# A two-helix minibinder against a replication factor A C-terminal domain protein

The target is a protein from rosid plants that contains a replication factor A C-terminal domain. The site is a patch of strands and neighboring loops, and the binder is a 64-residue minibinder that lays two helices against it.

Target sequence: MDNSDNPTTIMCTVLAIDHSNLFYRACSLCERTLPDTPNSQCGFCNNFNHSSSKRFFRLLVSIAVDTKVLNVICFDRAARILFGCSADEFFDFAKIHPFASANAGKALEGEMFKMALSKPKNGNAQHLRAVSILPLRTGFQPAIETLKELYGVRASS

Starting binder sequence: NKEEIEEIEEILMRAHFKLIKLLIKLRQNGSDSDLKKELEEILSALFDLIQKVEDEEDEEEKED

The two are predicted to dock like this:
Amino acid sequence: MDNSDNPTTIMCTVLAIDHSNLFYRACSLCERTLPDTPNSQCGFCNNFNHSSSKRFFRLLVSIAVDTKVLNVICFDRAARILFGCSADEFFDFAKIHPFASANAGKALEGEMFKMALSKPKNGNAQHLRAVSILPLRTGFQPAIETLKELYGVRASS
Amino acid sequence: NKEEIEEIEEILMRAHFKLIKLLIKLRQNGSDSDLKKELEEILSALFDLIQKVEDEEDEEEKED
């Protein structure tokens, strides 16, 4: 290993995504993380601004590298490569399509990527962070496109 | 011959995924250690082969 502080790029296969915990809330102006409590407001921006919050992806992903399995965390930029949409767009999609989160996870299982993995910034987190993701399969399509095909066929009924 | 490389890659990726799932199941069930070792060797060889195919694709894109 040349330098343990720099991101290490690896080839991997997605085995599973924890689709039960995809998002966190943030202030729509300054993007600081908000508590999970409903209607909580940004303490930094909470004056006369009208916007309240938006969602960002935060995914726990199980990957295989060679014969080893590990968990990594994907924040919004990396997760958008996998999903092909914003967290709010996926949230809205999932409100009207049953099992969308589970089916998005299934759509990504078996896909291979190059991921740049780095240590967590604060040192308290248990998982390496996927700071960049590049699909390896030329025919890869993001999960949202696979879901549109799946639910579009059902919507015709 | 880019189309052939992509097709080979997809076959290799599908095989890799099926075999890694099998290995995971064998590890969970406390299966025969010799069988697990053979599967690990196959998976590592397949992983290395996929890496070589990817490295060859990167060289073709650079040349093109």
């Amino acid at each position: 290993m040349d330098n343990s502080d720099n991101p290490t790029t690896i080839m991997c296969t997605v085995l599973a995504i924890d689709h039960s915990n995809l998002f966190y809330r943030a202030c729509s102006l300054c993007e600081r993380t908000l508590p999970d409590t409903p209607n909580s407001q940004c303490g930094f921006c909470n004056n006369f601004n009208h916007s309240s919050s938006k969602r960002f992806f935060r995914l726990l992903v199980s990957i295989a590298v060679d014969t080893k399995v590990l968990n990594v965390i994907c924040f919004d930029r990396a997760a958008r490569i996998l999903f092909g949409c914003s967290a709010d767009e996926f949230f809205d999609f999932a409100k009207i399509h049953p099992f969308a989160s589970a089916n998005a996870g299934k759509a990504l299982e078996g896909e291979m990527f190059k991921m740049a993995l780095s240590k967590p910034k604060n040192g308290n987190a248990q998982h390496l962070r996927a700071v960049s993701i590049l699909p390896l399969r030329t025919g890869f399509q993001p999960a949202i496109e696979t879901l549109k095909e799946l639910y579009g066929v059902r919507a015709s009924s | 011959n880019k189309e052939e490389i992509e097709e080979i890659e997809e076959i290799l990726m599908r095989a890799h995924f099926k075999l890694i799932k099998l290995l995971i199941k064998l590890r969970q069930n406390g299966s025969d250690s010799d069988l697990k070792k053979e599967l690990e060797e196959i998976l590592s060889a397949l992983f290395d082969l996929i890496q070589k195919v990817e490295d060859e694709e990167d060289e073709e894109e650079k040349e093109d």

Every structure and binding effect here comes from computation, and none has been measured.

At the start, the binder's M13 and I50 lie against target M11 or M112 in the middle of the site. To one side, its I20, E40 and S44 meet target A64, D66 and T67; to the other, its E6, E10 and E54 meet the target loop from L136 to T138. Each design edits the parent sequence, meaning the best binder so far, and is compared with it.

## The two helices

Does F17L+I20Q, in helix 1, damage binding to the target? It does; predicted binding suffers greatly. In the parent sequence, F17 covers target L15, E109 and G110, while I20 rests on target A64 and T67. The edited binder has no reliably modelled pose, so its contacts cannot be read. A smaller side chain and a polar amide may weaken this hydrophobic face, but the two effects cannot be separated here.

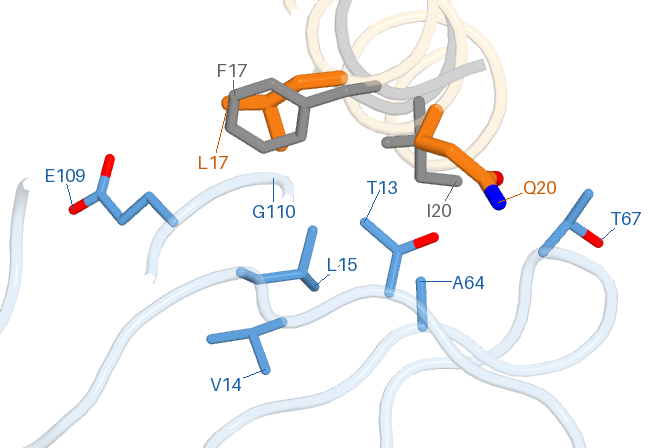
F17L+I20Q near target L15, A64, T67, E109 and G110, with old side chains in gray, new ones in orange and target residues in blue. Each close-up shows one of several predicted models, with close polar atoms joined by dashes; a bond that most other predictions lack is treated as absent in the text.

In the model, does E10D+S44N+I50F tighten or loosen the complex? It loosens it greatly. In helix 1, the shorter D10 loses the salt bridge to target R137. In helix 2, N44 loses serine's hydrogen bond to target D66, and F50 leaves target M11 for L136 and R137 while keeping M112. Contacts shift elsewhere too, suggesting that the bulky ring may displace the binder.

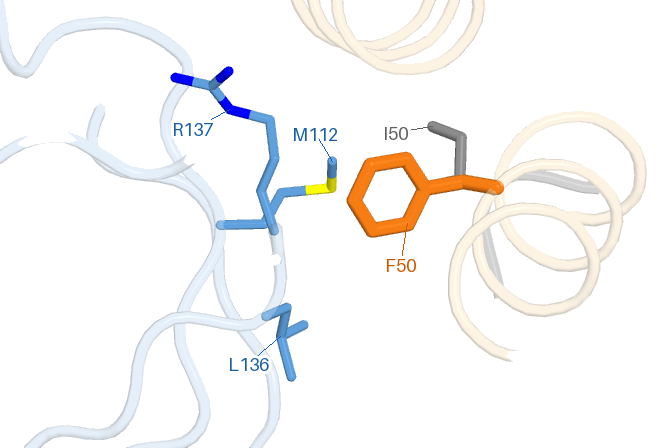
I50F beside target M112, L136 and R137, with the old binder laid onto the new pose.

Would you expect K36I+E41D to improve, impair or maintain binding? It likely improves it. Neither helix 2 position holds a steady contact with the target before or after, so the contacts do not explain the gain. Both edits enter the parent sequence.

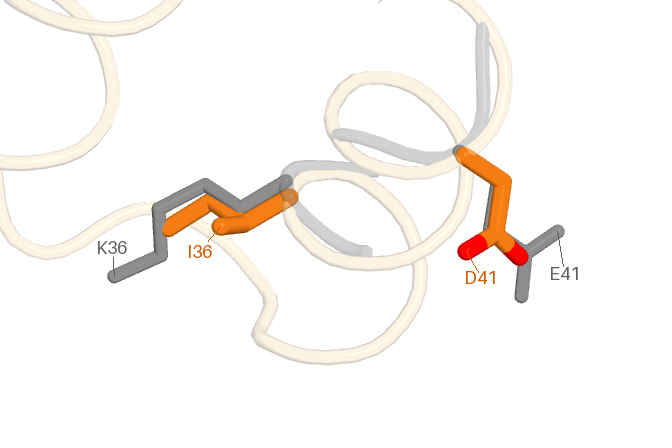
K36I+E41D, with no target residue close enough to be drawn.

## The target loops around R137 and D66

Does E9F+E54Y disrupt association with the target? No, the model has it promoted. In helix 1, E9 only grazes target L136 and T138, whereas F9 lies against M112, L136 and R137. In helix 2, Y54 keeps the contact with target L136 and adds K114. Aromatic rings plausibly suit these greasy side chains and the long stems of arginine and lysine better than carboxylates do. Both edits are kept.

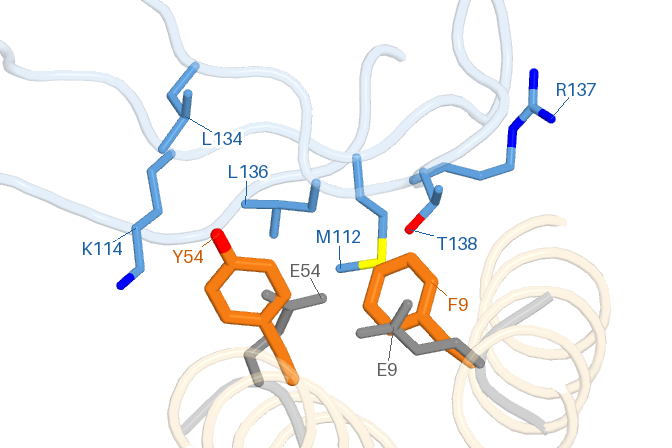
E9F+E54Y among target M112, K114, L136 and R137.

What verdict describes the predicted binding consequence of F9A+E40N? Decline, and a large one. Alanine cannot reach the target residues that F9 covers, and the binder's M13 also loses target E111 and R137. In helix 2, N40 still touches target T67, so the missing ring is the likelier cause.

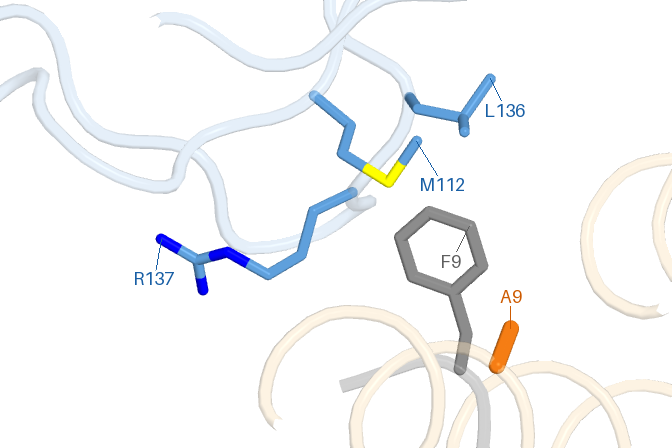
F9A beside target M112, L136 and R137.

Does E10D+H16Y+E57I damage binding? It doesn't; predicted binding improves. In helix 1, H16 offers a hydrogen bond to target T13, while Y16 spreads over T13, A64 and D66 and hydrogen-bonds to the D66 backbone. D10 still touches target R137 without the salt bridge, and I57, in helix 2, gives up a hydrogen bond to target T138. The tyrosine's broader fit may outweigh those losses, though it is not tested alone. All three edits join the parent sequence.

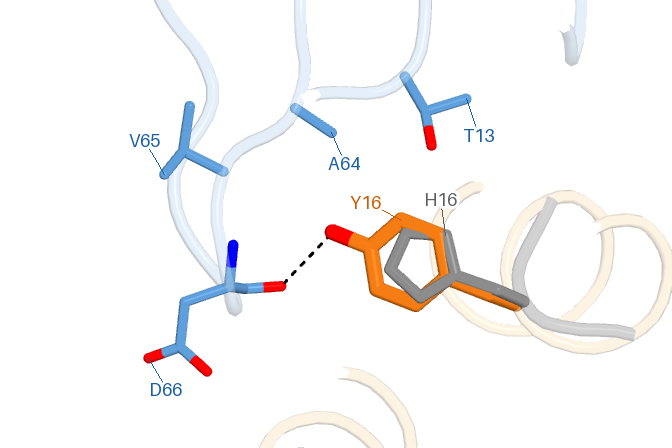
H16Y beside target T13, A64, V65 and D66.

Does Y16V+R27V tighten or loosen the modelled complex? It loosens it. V16 only brushes target T13, and V27, farther along helix 1, loses arginine's hydrogen bond to the backbone of target T67. The binder's I20 and L23 also leave T67. The short valines seem to leave this loop poorly held.

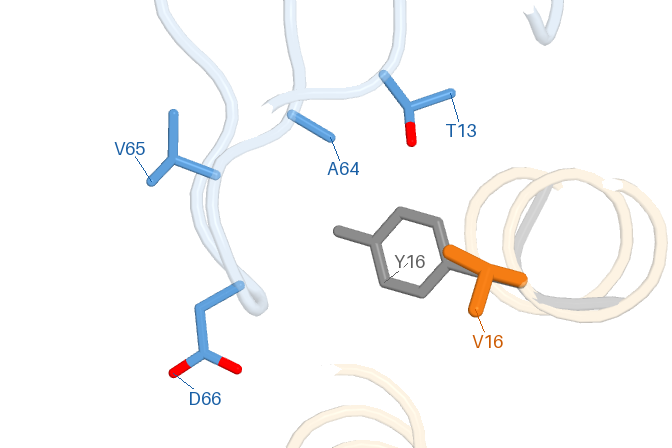
Y16V beside target T13, A64, V65 and D66.

## The edges of the site

Is R14L+E40D likely to improve, impair or maintain binding? It likely maintains it. L14 removes a positive charge in helix 1 near the positive target R137, but makes no steady contact itself. D40 stays against target T67 and adds a hydrogen bond to it. Both changes look helpful, yet bring no clear gain, and neither is kept.

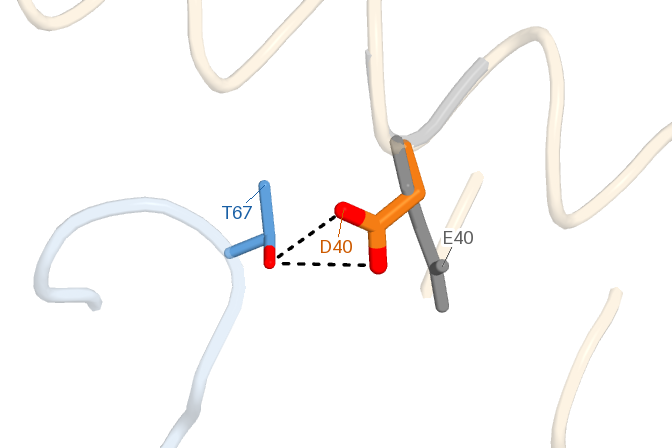
E40D beside target T67.

Does D10R+I24V, in helix 1, disrupt association? No, predicted association is about the same. R10 lies against target R137 as D10 does, despite the reversed charge, and the shorter V24 nearly loses target V69. Neither the charge at 10 nor the full reach of I24 appears essential. The parent sequence stands.

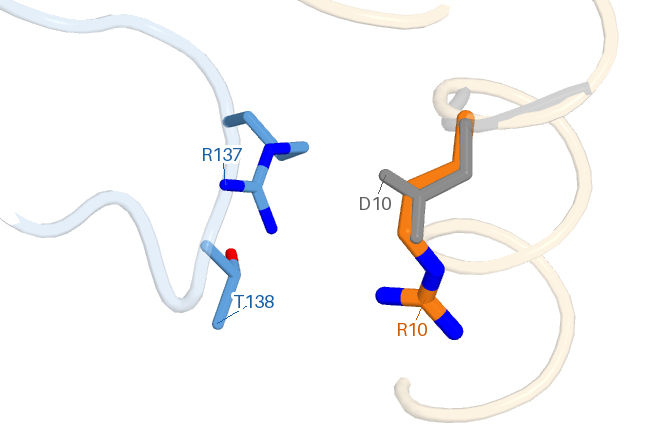
D10R beside target R137 and T138.

What change in binding is predicted for R14Y+F17L? None, or nearly so. Y14 finds no steady partner. L17 keeps target G110 but loses L15 and E109, while the binder's K21 gains a salt bridge to E109. Since leucine is tolerated here, suspicion for the earlier F17L+I20Q result falls mainly on I20Q. Neither edit is carried forward.

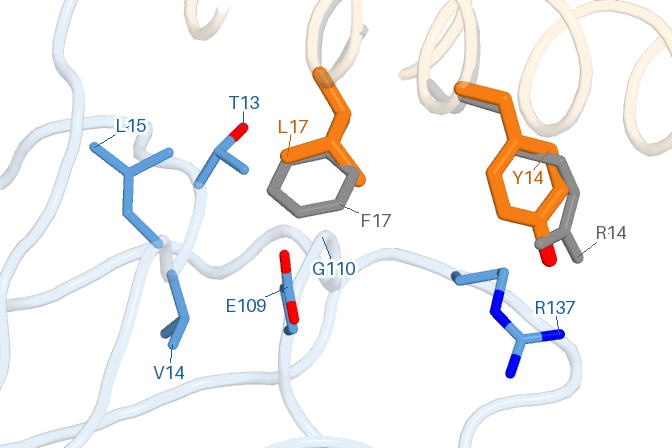
R14Y+F17L near target L15, E109, G110 and R137.

## The central strands and their flanking loops

Does Y16F+F47I+E61S damage binding? It doesn't; predicted binding holds roughly steady. Without the hydroxyl, F16 loses the backbone hydrogen bond and rests only on target T13. In helix 2, I47 keeps target M11 but loses V65 and D66, and S61 gives up a faint touch on target T138. The ring at 16 may therefore matter more than its hydrogen bond. The parent sequence is unchanged.

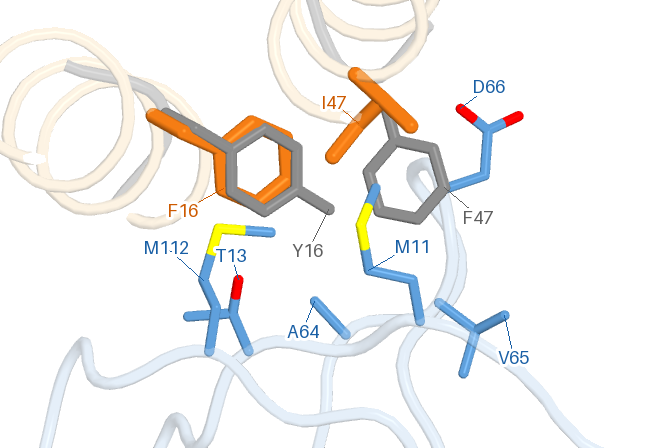
Y16F+F47I near target M11, T13, A64, V65 and D66.

Does F17H+R27Q tighten or loosen the complex? Neither; in the model it is about as tight. H17 keeps target E109 and G110 but loses L15, and Q27 drops the hydrogen bond to target T67. That bond seems dispensable, which points toward Y16V in the earlier Y16V+R27V design. These edits are set aside.

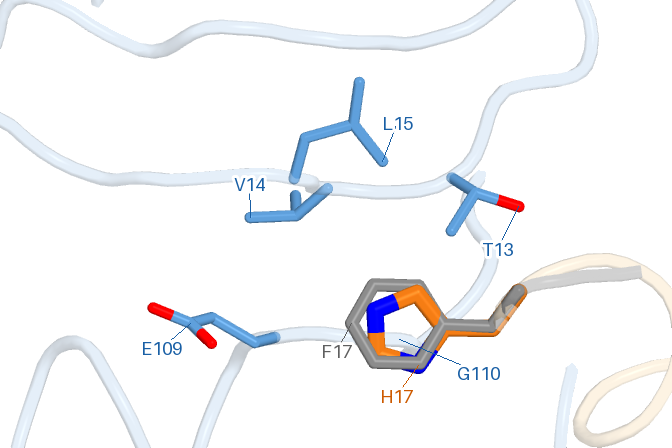
F17H beside target L15, E109 and G110.

Should Y16V+E40D+I50S improve, impair or maintain binding? It likely impairs it. V16 trades all of tyrosine's contacts for target M112, D40 only grazes target T67, and the small, polar S50 keeps target M112 but loses M11. E40D has been tolerated before, so lost hydrophobic bulk at 16, 50 or both is the more plausible cause.

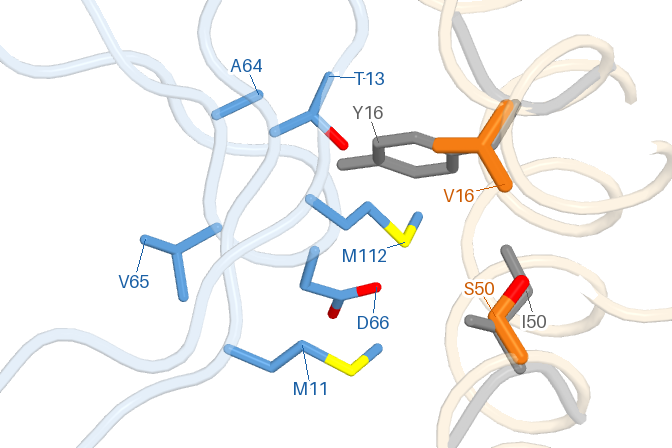
Y16V+I50S near target M11, T13, A64, D66 and M112.

Does S44A+Q51N+E61D, all in helix 2, disrupt association? No, it is predicted to be largely unaffected. A44 cannot hydrogen-bond to target D66, N51 still touches target M11, and D61 falls short of target T138. The serine's bond appears optional, so its loss alone probably does not explain the E10D+S44N+I50F result. The parent sequence stays.

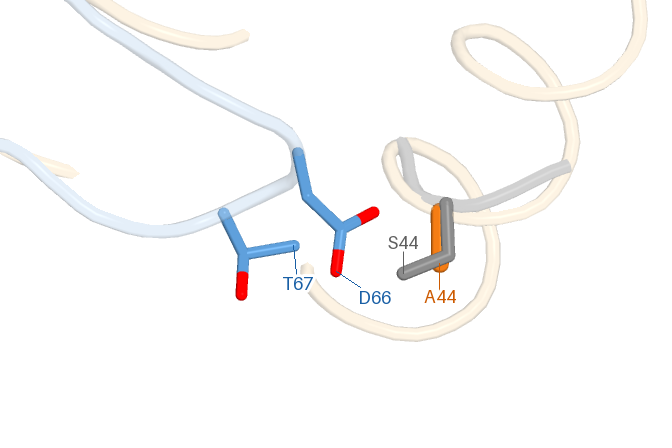
S44A beside target D66 and T67.

Which word fits the predicted effect of D10E+I50F+E61T on binding? Decline. E10 restores the salt bridge to target R137, and T61 loses only a glancing contact. F50 touches target M11 and M112 just as isoleucine does, but the binder's F9 loses target M112 and R137. Both designs with F50 fare worse, perhaps because the ring crowds the space between the helices and the target.

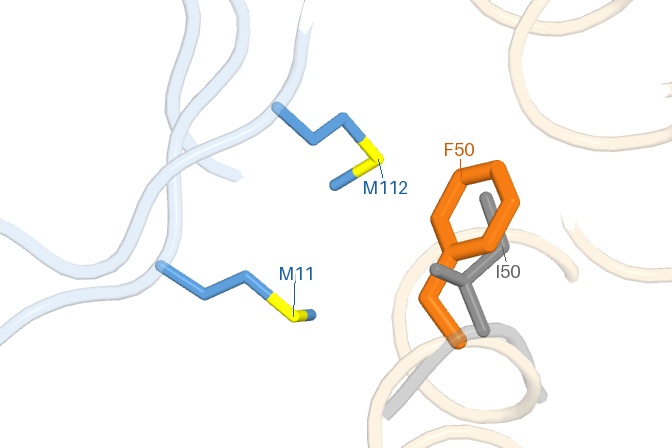
I50F against target M11 and M112.

Does M13S+Y16K+Y54W damage binding? It does; predicted binding suffers. S13, in helix 1, keeps target M112 but loses E111 and R137. The flexible, charged K16 makes only light contact with target T13 and D66, and W54 keeps target L136 while exchanging K114 for M11. Any of these could contribute, though the result fits a preference for a ring at 16.

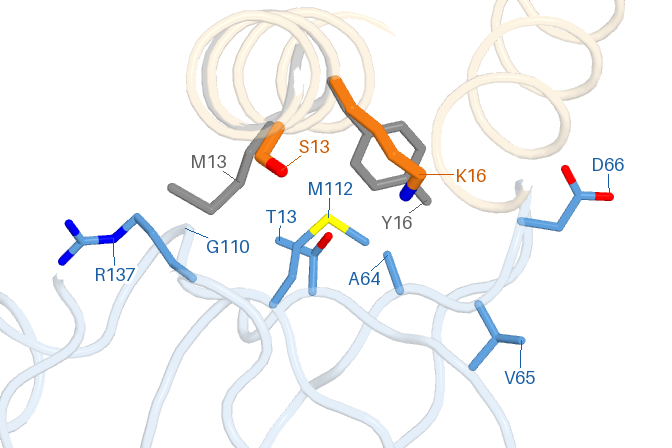
M13S+Y16K near target T13, D66, M112 and R137.

Does F9A+F47V+Y54W tighten or loosen the modelled complex? It loosens it. A9 again makes no steady contact, and V47 hardly reaches target M11 and D66. W54 lies on target L136 and R137 instead of K114 and L136. The larger ring does not appear to make up for two shrunken side chains.

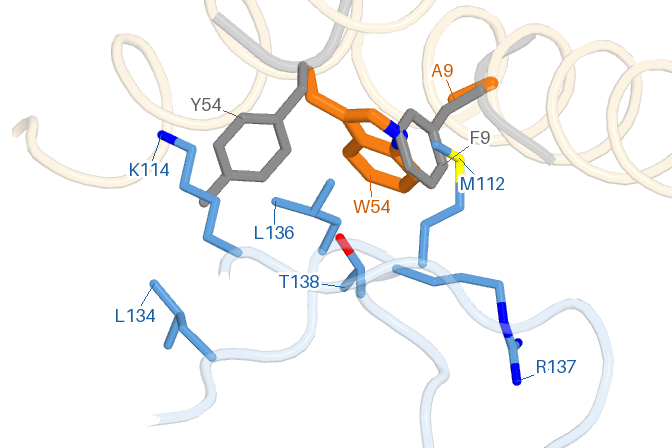
F9A+Y54W near target M112, K114, L136 and R137.

## The whole interface

The best design overall carries E9F+E10D+H16Y+K36I+E41D+E54Y+E57I. It is predicted to bind far better than the starting binder, and its interface is modelled with confidence.

Final binder sequence: NKEEIEEIFDILMRAYFKLIKLLIKLRQNGSDSDLIKELEDILSALFDLIQKVYDEIDEEEKED

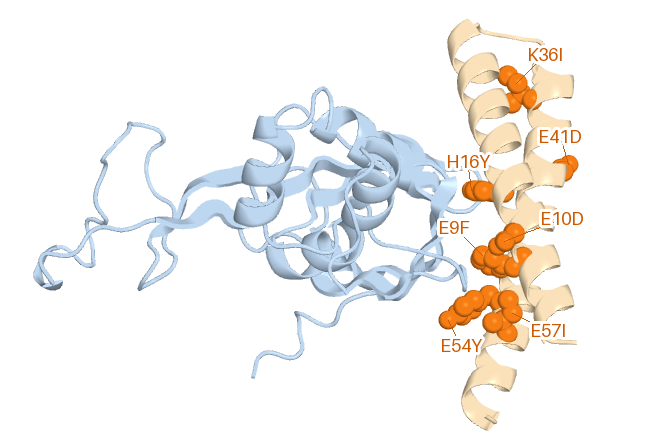
The final complex, with the target in pale blue, the binder in pale orange and side chains that differ from the start as orange spheres.

So what does this target want? The predictions favor broad hydrophobic coverage, with a ring toward each side of the site: phenylalanine at binder position 9 over target M112, L136 and R137, and tyrosine or phenylalanine at 16 over target T13. They also favor keeping isoleucine at 20 against target A64 and T67, and at 50 against target M11 and M112. M13, a sizeable hydrophobic residue at 47 and Y54 complete the surface. Because the edits come in groups, each of these preferences is an inference.

Positions 10, 14, 17, 24, 27, 51 and 61 accept some variation, and the salt bridge to target R137 and the hydrogen bonds from 27 and 44 look optional. The predictions argue against alanine at 9, valine or lysine at 16, glutamine at 20, and phenylalanine or serine at 50, and they give no support to serine at 13, valine at 47 or tryptophan at 54.